# Fitting a minibinder to a helical surface, swap by swap

The surface this binder covered was mostly helical, a stretch of aromatic and aliphatic side chains with charged residues alongside. It belonged to a nucleotide modification associated domain-containing protein from Bacillota, and the sequence here may be just one domain of it.

Target: MNYVETGKQIGELVQIKNEMYGDAFNKSGEFLEILYPDGIRPDQYKDMLAVVRIFDKLMRVANGNQGNENAFMDIAGYGILKSIEDKSE

Starting minibinder, 70 residues: SLVDKYAEELKSAKNATSKFFKLLSLAYLLGGGNSEEIKEAIYKIAKKASDDPDVKRVFRAFSLIFGFKQ

The two are predicted to dock like this:
């Protein structure tokens, strides 16, 4: 497979995934603006990365994708860890 | 009720990000691992606590994803 053919296959995959997940790229930015209206400081990067992973899982749930039953277990894991962190403060 | 208790716990988290994570934990506990029950729990807890400005922000974020009516 040459570089041009690989680039075409990647572009086709991106198109399919965007159509499957509804406009997730645009919604991810809007979602982050809602949670972080003043922007993100470096000490928030860890939390922001977790938020982005959760956003992807929530979009799958919202669109009825088949992996959603395990998604909330993974999501609850993040919430438990963050709850413990908040209590230590 | 349990929803009332969880709404108060949600409001006690320190900022919108912590409330976002806390809501997910509380909703999981209420919904018992069932996706539709957890989604409903997110709505019920956040709506009950929506007098908190940060909870309103969190509710808007989930509404963007799930299409909740306010």
């Amino acid at each position: 497979m040459n570089y041009v053919e690989t680039g075409k296959q990647i572009g086709e995959l991106v198109q399919i995934k965007n159509e499957m997940y509804g406009d997730a790229f645009n919604k991810s930015g809007e979602f982050l603006e809602i949670l972080y209206p003043d922007g993100i400081r470096p000490d928030q990067y860890k939390d922001m990365l977790a938020v982005v992973r959760i956003f992807d899982k929530l979009m799958r749930v919202a669109n009825g994708n088949q992996g959603n039953e395990n998604a909330f277990m993974d999501i609850a894991g993040y919430g438990i860890l963050k709850s413990i962190e908040d209590k230590s403060e | 009720s349990l929803v009332d208790k969880y709404a108060e716990e949600l409001k006690s988290a320190k900022n919108a990000t912590s409330k976002f994570f806390k809501l997910l934990s509380l909703a999981y506990l209420l919904g018992g691992g069932n996706s539709e029950e957890i989604k409903e729990a997110i709505y019920k807890i956040a709506k009950k606590a929506s007098d908190d400005p940060d909870v309103k922000r969190v509710f808007r974020a989930f509404s963007l994803i799930f299409g909740f009516k306010q």

The binder's helix 2 lay against target residues including V51, I54 and I75, its helix 3 met F72, and its helix 4 covered F31, I34 and L58. Below, swapped positions belong to the binder, and the residues they touch belong to the target. All structures and outcomes were computational predictions, and none was checked by experiment.

## Trial 1

Three swaps came together: F to Y at position 20, K to A at position 22 and R to F at position 57. F20 had nestled among the target's F31, L35, V51 and I54, K22 had grazed S83, and R57 had rested on I34 and P37. Predicted affinity fell sharply. The variant could not be placed reliably, leaving no contacts to explain why.

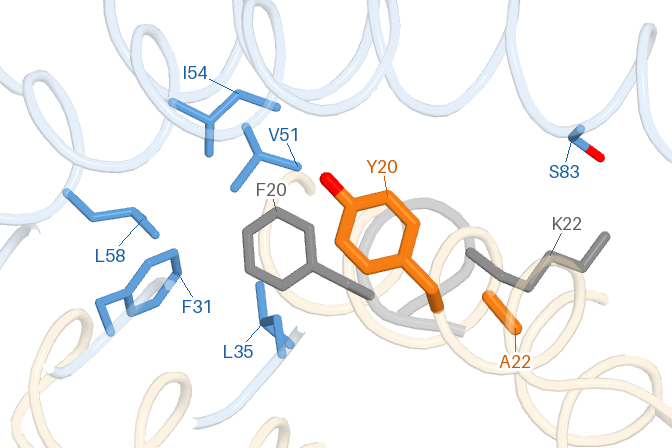
The swaps at positions 20 and 22, overlaid on the earlier pose, with old side chains gray, new ones orange and target residues such as F31 and S83 blue. These views use one predicted model apiece and draw its polar contacts as dashes; the text goes by what most predictions agree on, which may be fewer bonds.

## Trial 2

In helix 3, S to E at position 35 replaced a serine touching the target's F72. Computed binding held steady, and the starting design stayed. The glutamate added contact with V61 and a hydrogen bond to Q66, perhaps offset by the cost of shielding its charge from water.

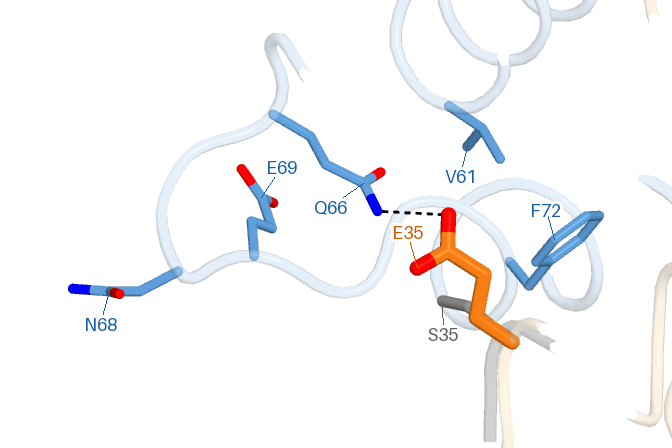
S to E at position 35, beside target V61, Q66 and F72.

## Trial 3

This trial combined A to D at position 16, S to Q at position 25 and R to Y at position 57. A16 had brushed the target's L35, S25 had hydrogen-bonded to the G79 backbone, and R57 had met I34 and P37. Computed binding went far down. Without a dependable model of the complex, the cause remained open.

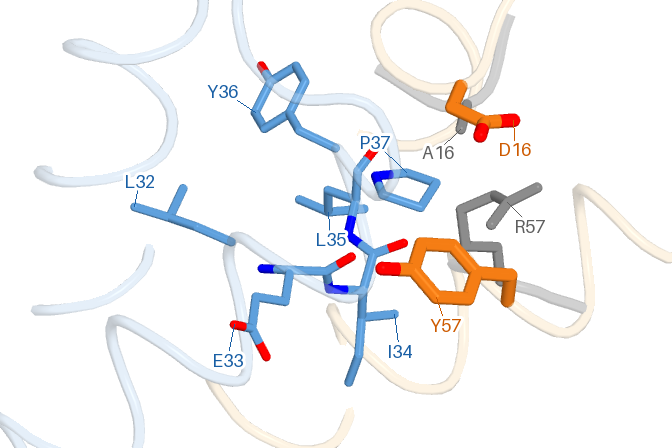
The swaps at positions 16 and 57, overlaid on the earlier pose near target I34, L35 and P37.

## Trial 4

F to Y at position 20 returned alone, adding a hydroxyl to the ring among the target's F31, L35, V51 and I54. Predicted affinity hardly moved, so phenylalanine stayed. Tyrosine traded L35 for L58 and hydrogen-bonded to the backbones of V51 and F55, possibly just repaying the cost of burying its hydroxyl. This swap alone could not account for trial 1.

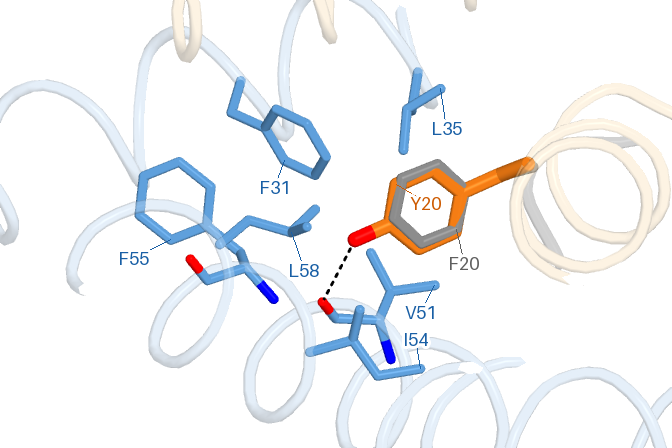
F to Y at position 20, among target F31, V51, F55 and L58.

## Trial 5

Next came L to N at position 24, S to A at position 35 and I to V at position 65. L24 had touched the target's I54 and I75, S35 had met F72, and I65 had sat against F31, F55, L58 and M59. Predicted affinity rose, and all three entered the best design so far. N24 lost I54 while the other two kept their partners, so the contacts neither explained the gain nor singled out a swap.

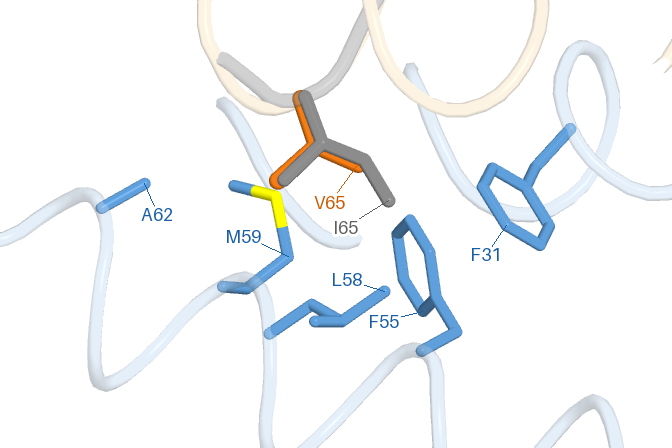
I to V at position 65, against target F31, F55, L58 and M59.

## Trial 6

S to V at position 25 changed a helix 2 residue lying against the target's G79. Computed binding went up, and valine was carried forward. It reached I80 as well as G79, while the binder's F21 gained G79 and its R57 hydrogen-bonded to the I34 backbone. Glycine leaves a hollow on a helix, which a compact nonpolar side chain probably filled better.

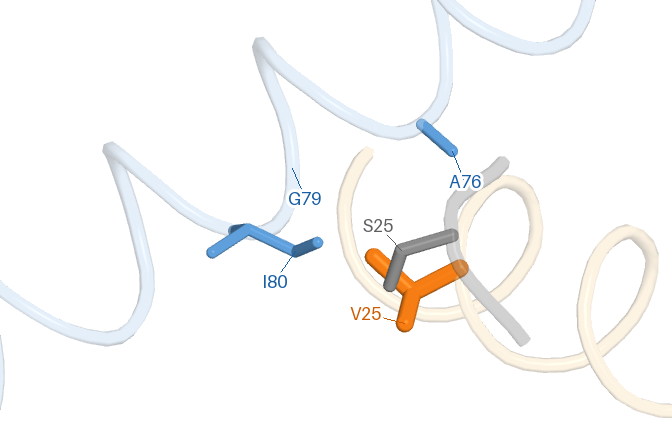
S to V at position 25, facing target G79 and I80.

## Trial 7

The binder's N24 touched only the target's I75 before the swap of N to I at position 24. Predicted affinity fell. Isoleucine added I54 and A76, so the loss had no obvious source in the contacts.

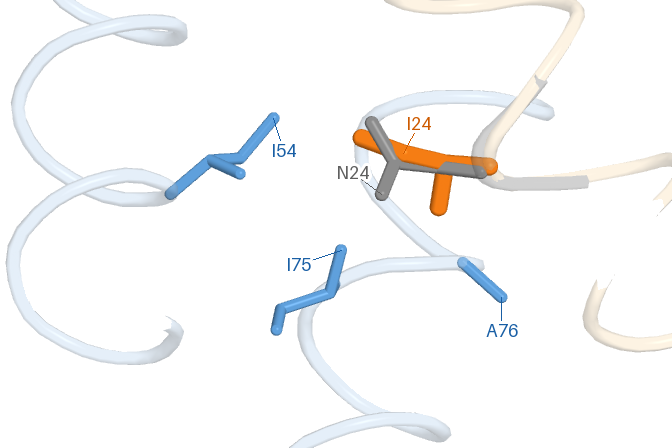
N to I at position 24, near target I54, I75 and A76.

## Trial 8

A to W at position 35 replaced an alanine tucked against the target's N68, E69 and F72, its backbone hydrogen-bonded to E69. Computed binding went down. Tryptophan kept F72 and reached V61 but lost N68 and E69, suggesting that its large rigid ring prevented a close approach.

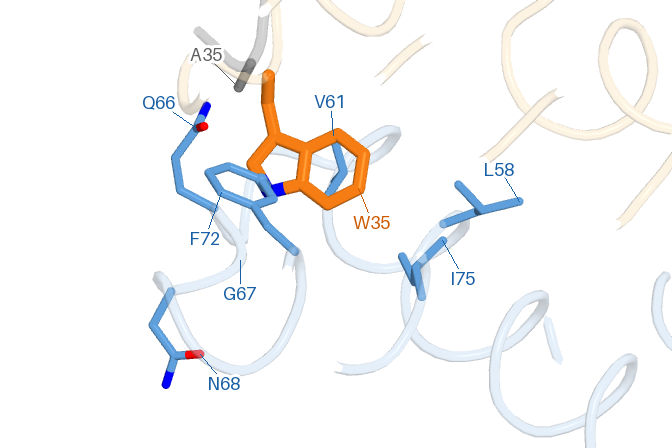
A to W at position 35, with target V61, N68 and F72.

## Trial 9

V to I at position 25 lengthened the side chain on the target's G79 and I80. With predicted affinity essentially unchanged, valine stayed. Isoleucine had the same partners, and its extra carbon apparently added nothing.

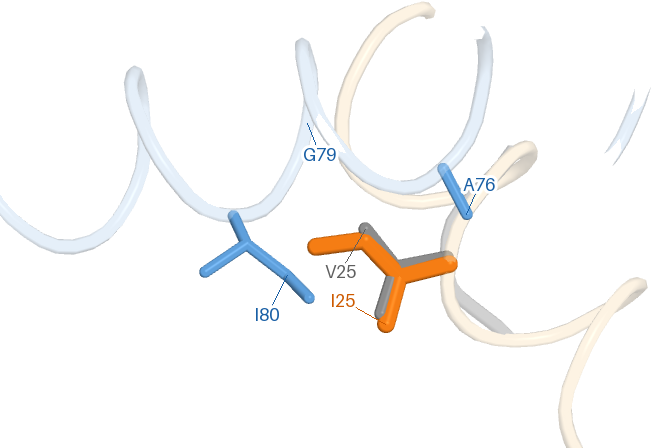
V to I at position 25, beside target G79 and I80.

## Trial 10

The swaps were T to V at position 17, R to I at position 60 and V to Y at position 65. T17 had skimmed the target's L35, Y36 and D47, R60 had leaned on I34, and V65 had met F31, F55, L58 and M59. A steep fall in predicted affinity followed. V17 settled onto L35 and Y36, but I60 nearly left I34, and Y65 lost F31 and L58. Tyrosine may have been too large for that site, though it was not tested alone.

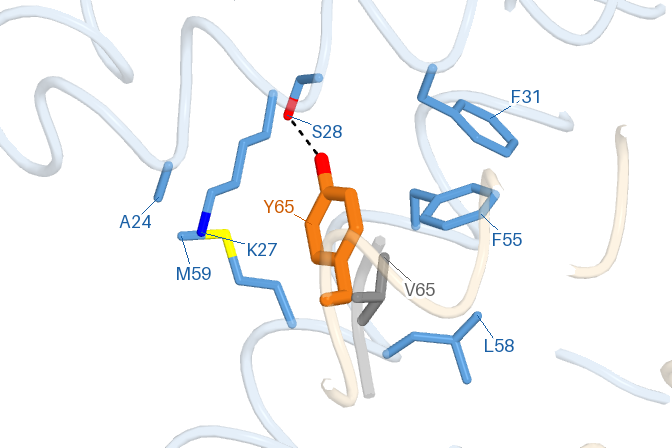
V to Y at position 65, with target F31, F55, L58 and M59.

## Trial 11

N to F at position 24 put a ring where asparagine had touched the target's I75. Computed binding went down, despite new contacts with I54 and L58. Together with trial 7, this suggested that extra hydrophobic bulk did not suit the position, though the contacts did not show why.

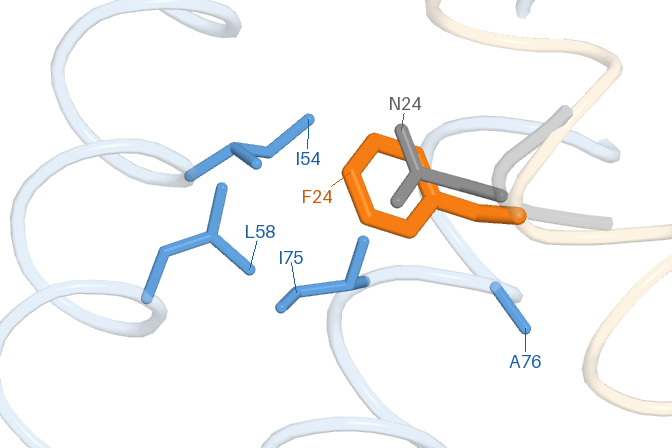
N to F at position 24, near target I54, L58 and I75.

## Trial 12

This trial joined F to V at position 21, R to Y at position 57 and F to M at position 66. F21 had spanned the target's D47, A50, V51, I54, Y78, G79 and K82. R57 had held I34, L35 and P37, and F66 had covered L58, V61 and A62. Predicted affinity fell heavily, and no trustworthy placement emerged. Losing the well-surrounded F21 ring was one plausible cause.

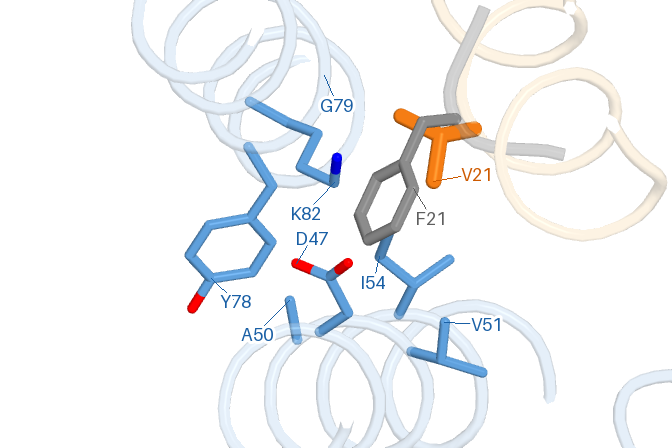
F to V at position 21, among target V51, Y78 and K82.

## Trial 13

F to A at position 21 came with A to R at position 35 and K to N at position 39. F21 had filled the site between the target's V51 and Y78, A35 had met N68, E69 and F72, and K39 had grazed F72. Computed binding went down steeply. A21 kept only K82, R35 kept only F72, and N39 remained marginal. The vacated aromatic site and the lost E69 hydrogen bond may both have contributed.

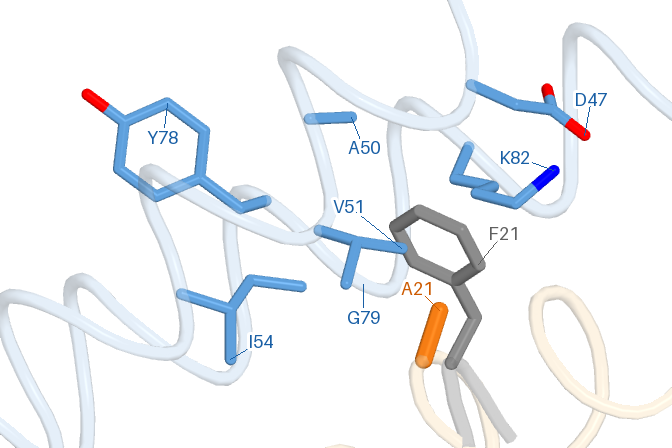
F to A at position 21, with target V51, Y78 and K82.

## Trial 14

Here the swaps were E to K at position 8, L to I at position 29 and R to K at position 60. Only R60 had a steady partner, the target's I34. Predicted affinity stayed level, and none was kept. Lysine still lay on I34, presumably using its aliphatic stem as arginine had, and the other two found no lasting contact.

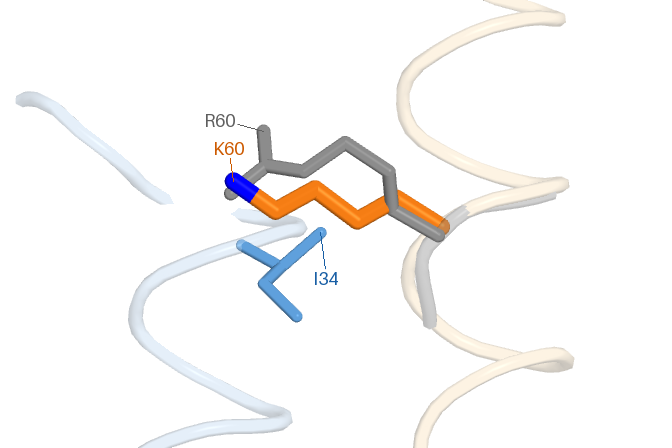
R to K at position 60, beside target I34.

## Trial 15

F to W at position 20 accompanied V to N at position 25 and L to Y at position 64. F20 had occupied the target's patch around F31 and V51, V25 had covered G79 and I80, and L64 had met K27, E30 and F31. The result was a large fall in predicted affinity. W20 exchanged L35 for L58, N25 lost I80, and Y64 gained I34 and a hydrogen bond to E30 but lost the backbone bond to K27. Larger rings may have shifted the fit while asparagine gave up valine's nonpolar contact.

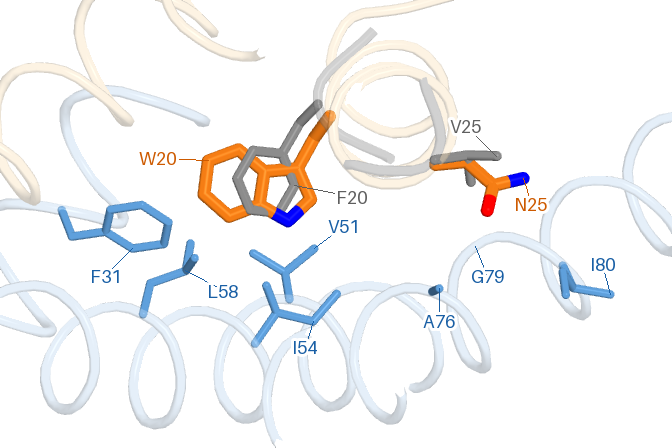
The swaps at positions 20 and 25, with target F31, V51, G79 and I80.

## Trial 16

T to V at position 17 was tried alone, where threonine had only brushed the target's L35, Y36 and D47. Computed binding went up, making this the best design so far. Valine sat against L35 and Y36, where a methyl probably suited the nonpolar surface better than a hydroxyl. Trial 10's loss therefore likely involved its other swaps.

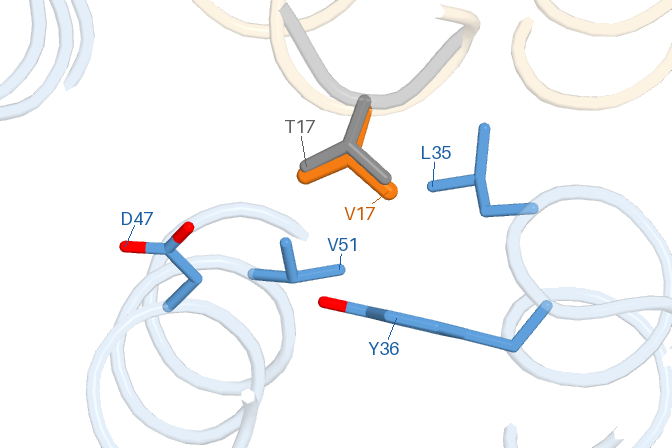
T to V at position 17, near target L35 and Y36.

## Trial 17

In helix 4, A to M at position 61 enlarged a residue facing the target's F31, I34 and L35. Predicted affinity fell a long way. Methionine kept those partners, but the binder's R57 no longer lay against I34 and L35, suggesting that the longer side chain wedged the surfaces apart.

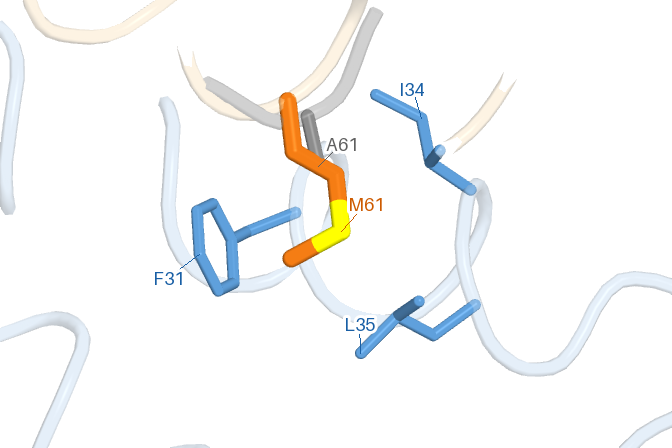
A to M at position 61, against target F31, I34 and L35.

## What this target wants

The best design overall came from trial 16, with predicted affinity far above the start. Its new residues were V17, N24, V25, A35 and V65.

Final binder: SLVDKYAEELKSAKNAVSKFFKLNVLAYLLGGGNAEEIKEAIYKIAKKASDDPDVKRVFRAFSLVFGFKQ

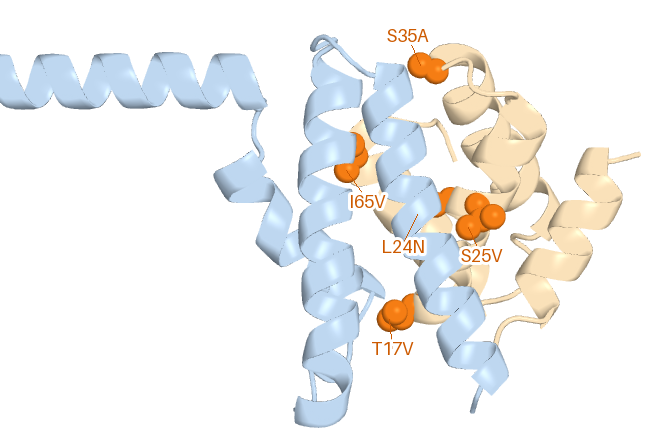
The final complex, with the target pale blue, the binder pale orange and side chains changed from the start as orange spheres.

The predictions favored a largely hydrophobic interface, carried by the binder's F20, F21 and Y28 on helix 2 and A61, F62, L64, V65 and F66 on helix 4. The clearest gains came from valine replacing small polar residues at positions 17 and 25. Asparagine at 24, alanine at 35 and valine at 65 helped as a group, and asparagine outperformed both isoleucine and phenylalanine despite touching less.

They favored avoiding added bulk at position 61 and tryptophan at 35. More tentatively, since these swaps never came alone, they argued against shrinking F21 or putting aromatic rings at 57 or 65. On this surface, computed binding was best with the existing aromatic rings retained and compact side chains fitted around them.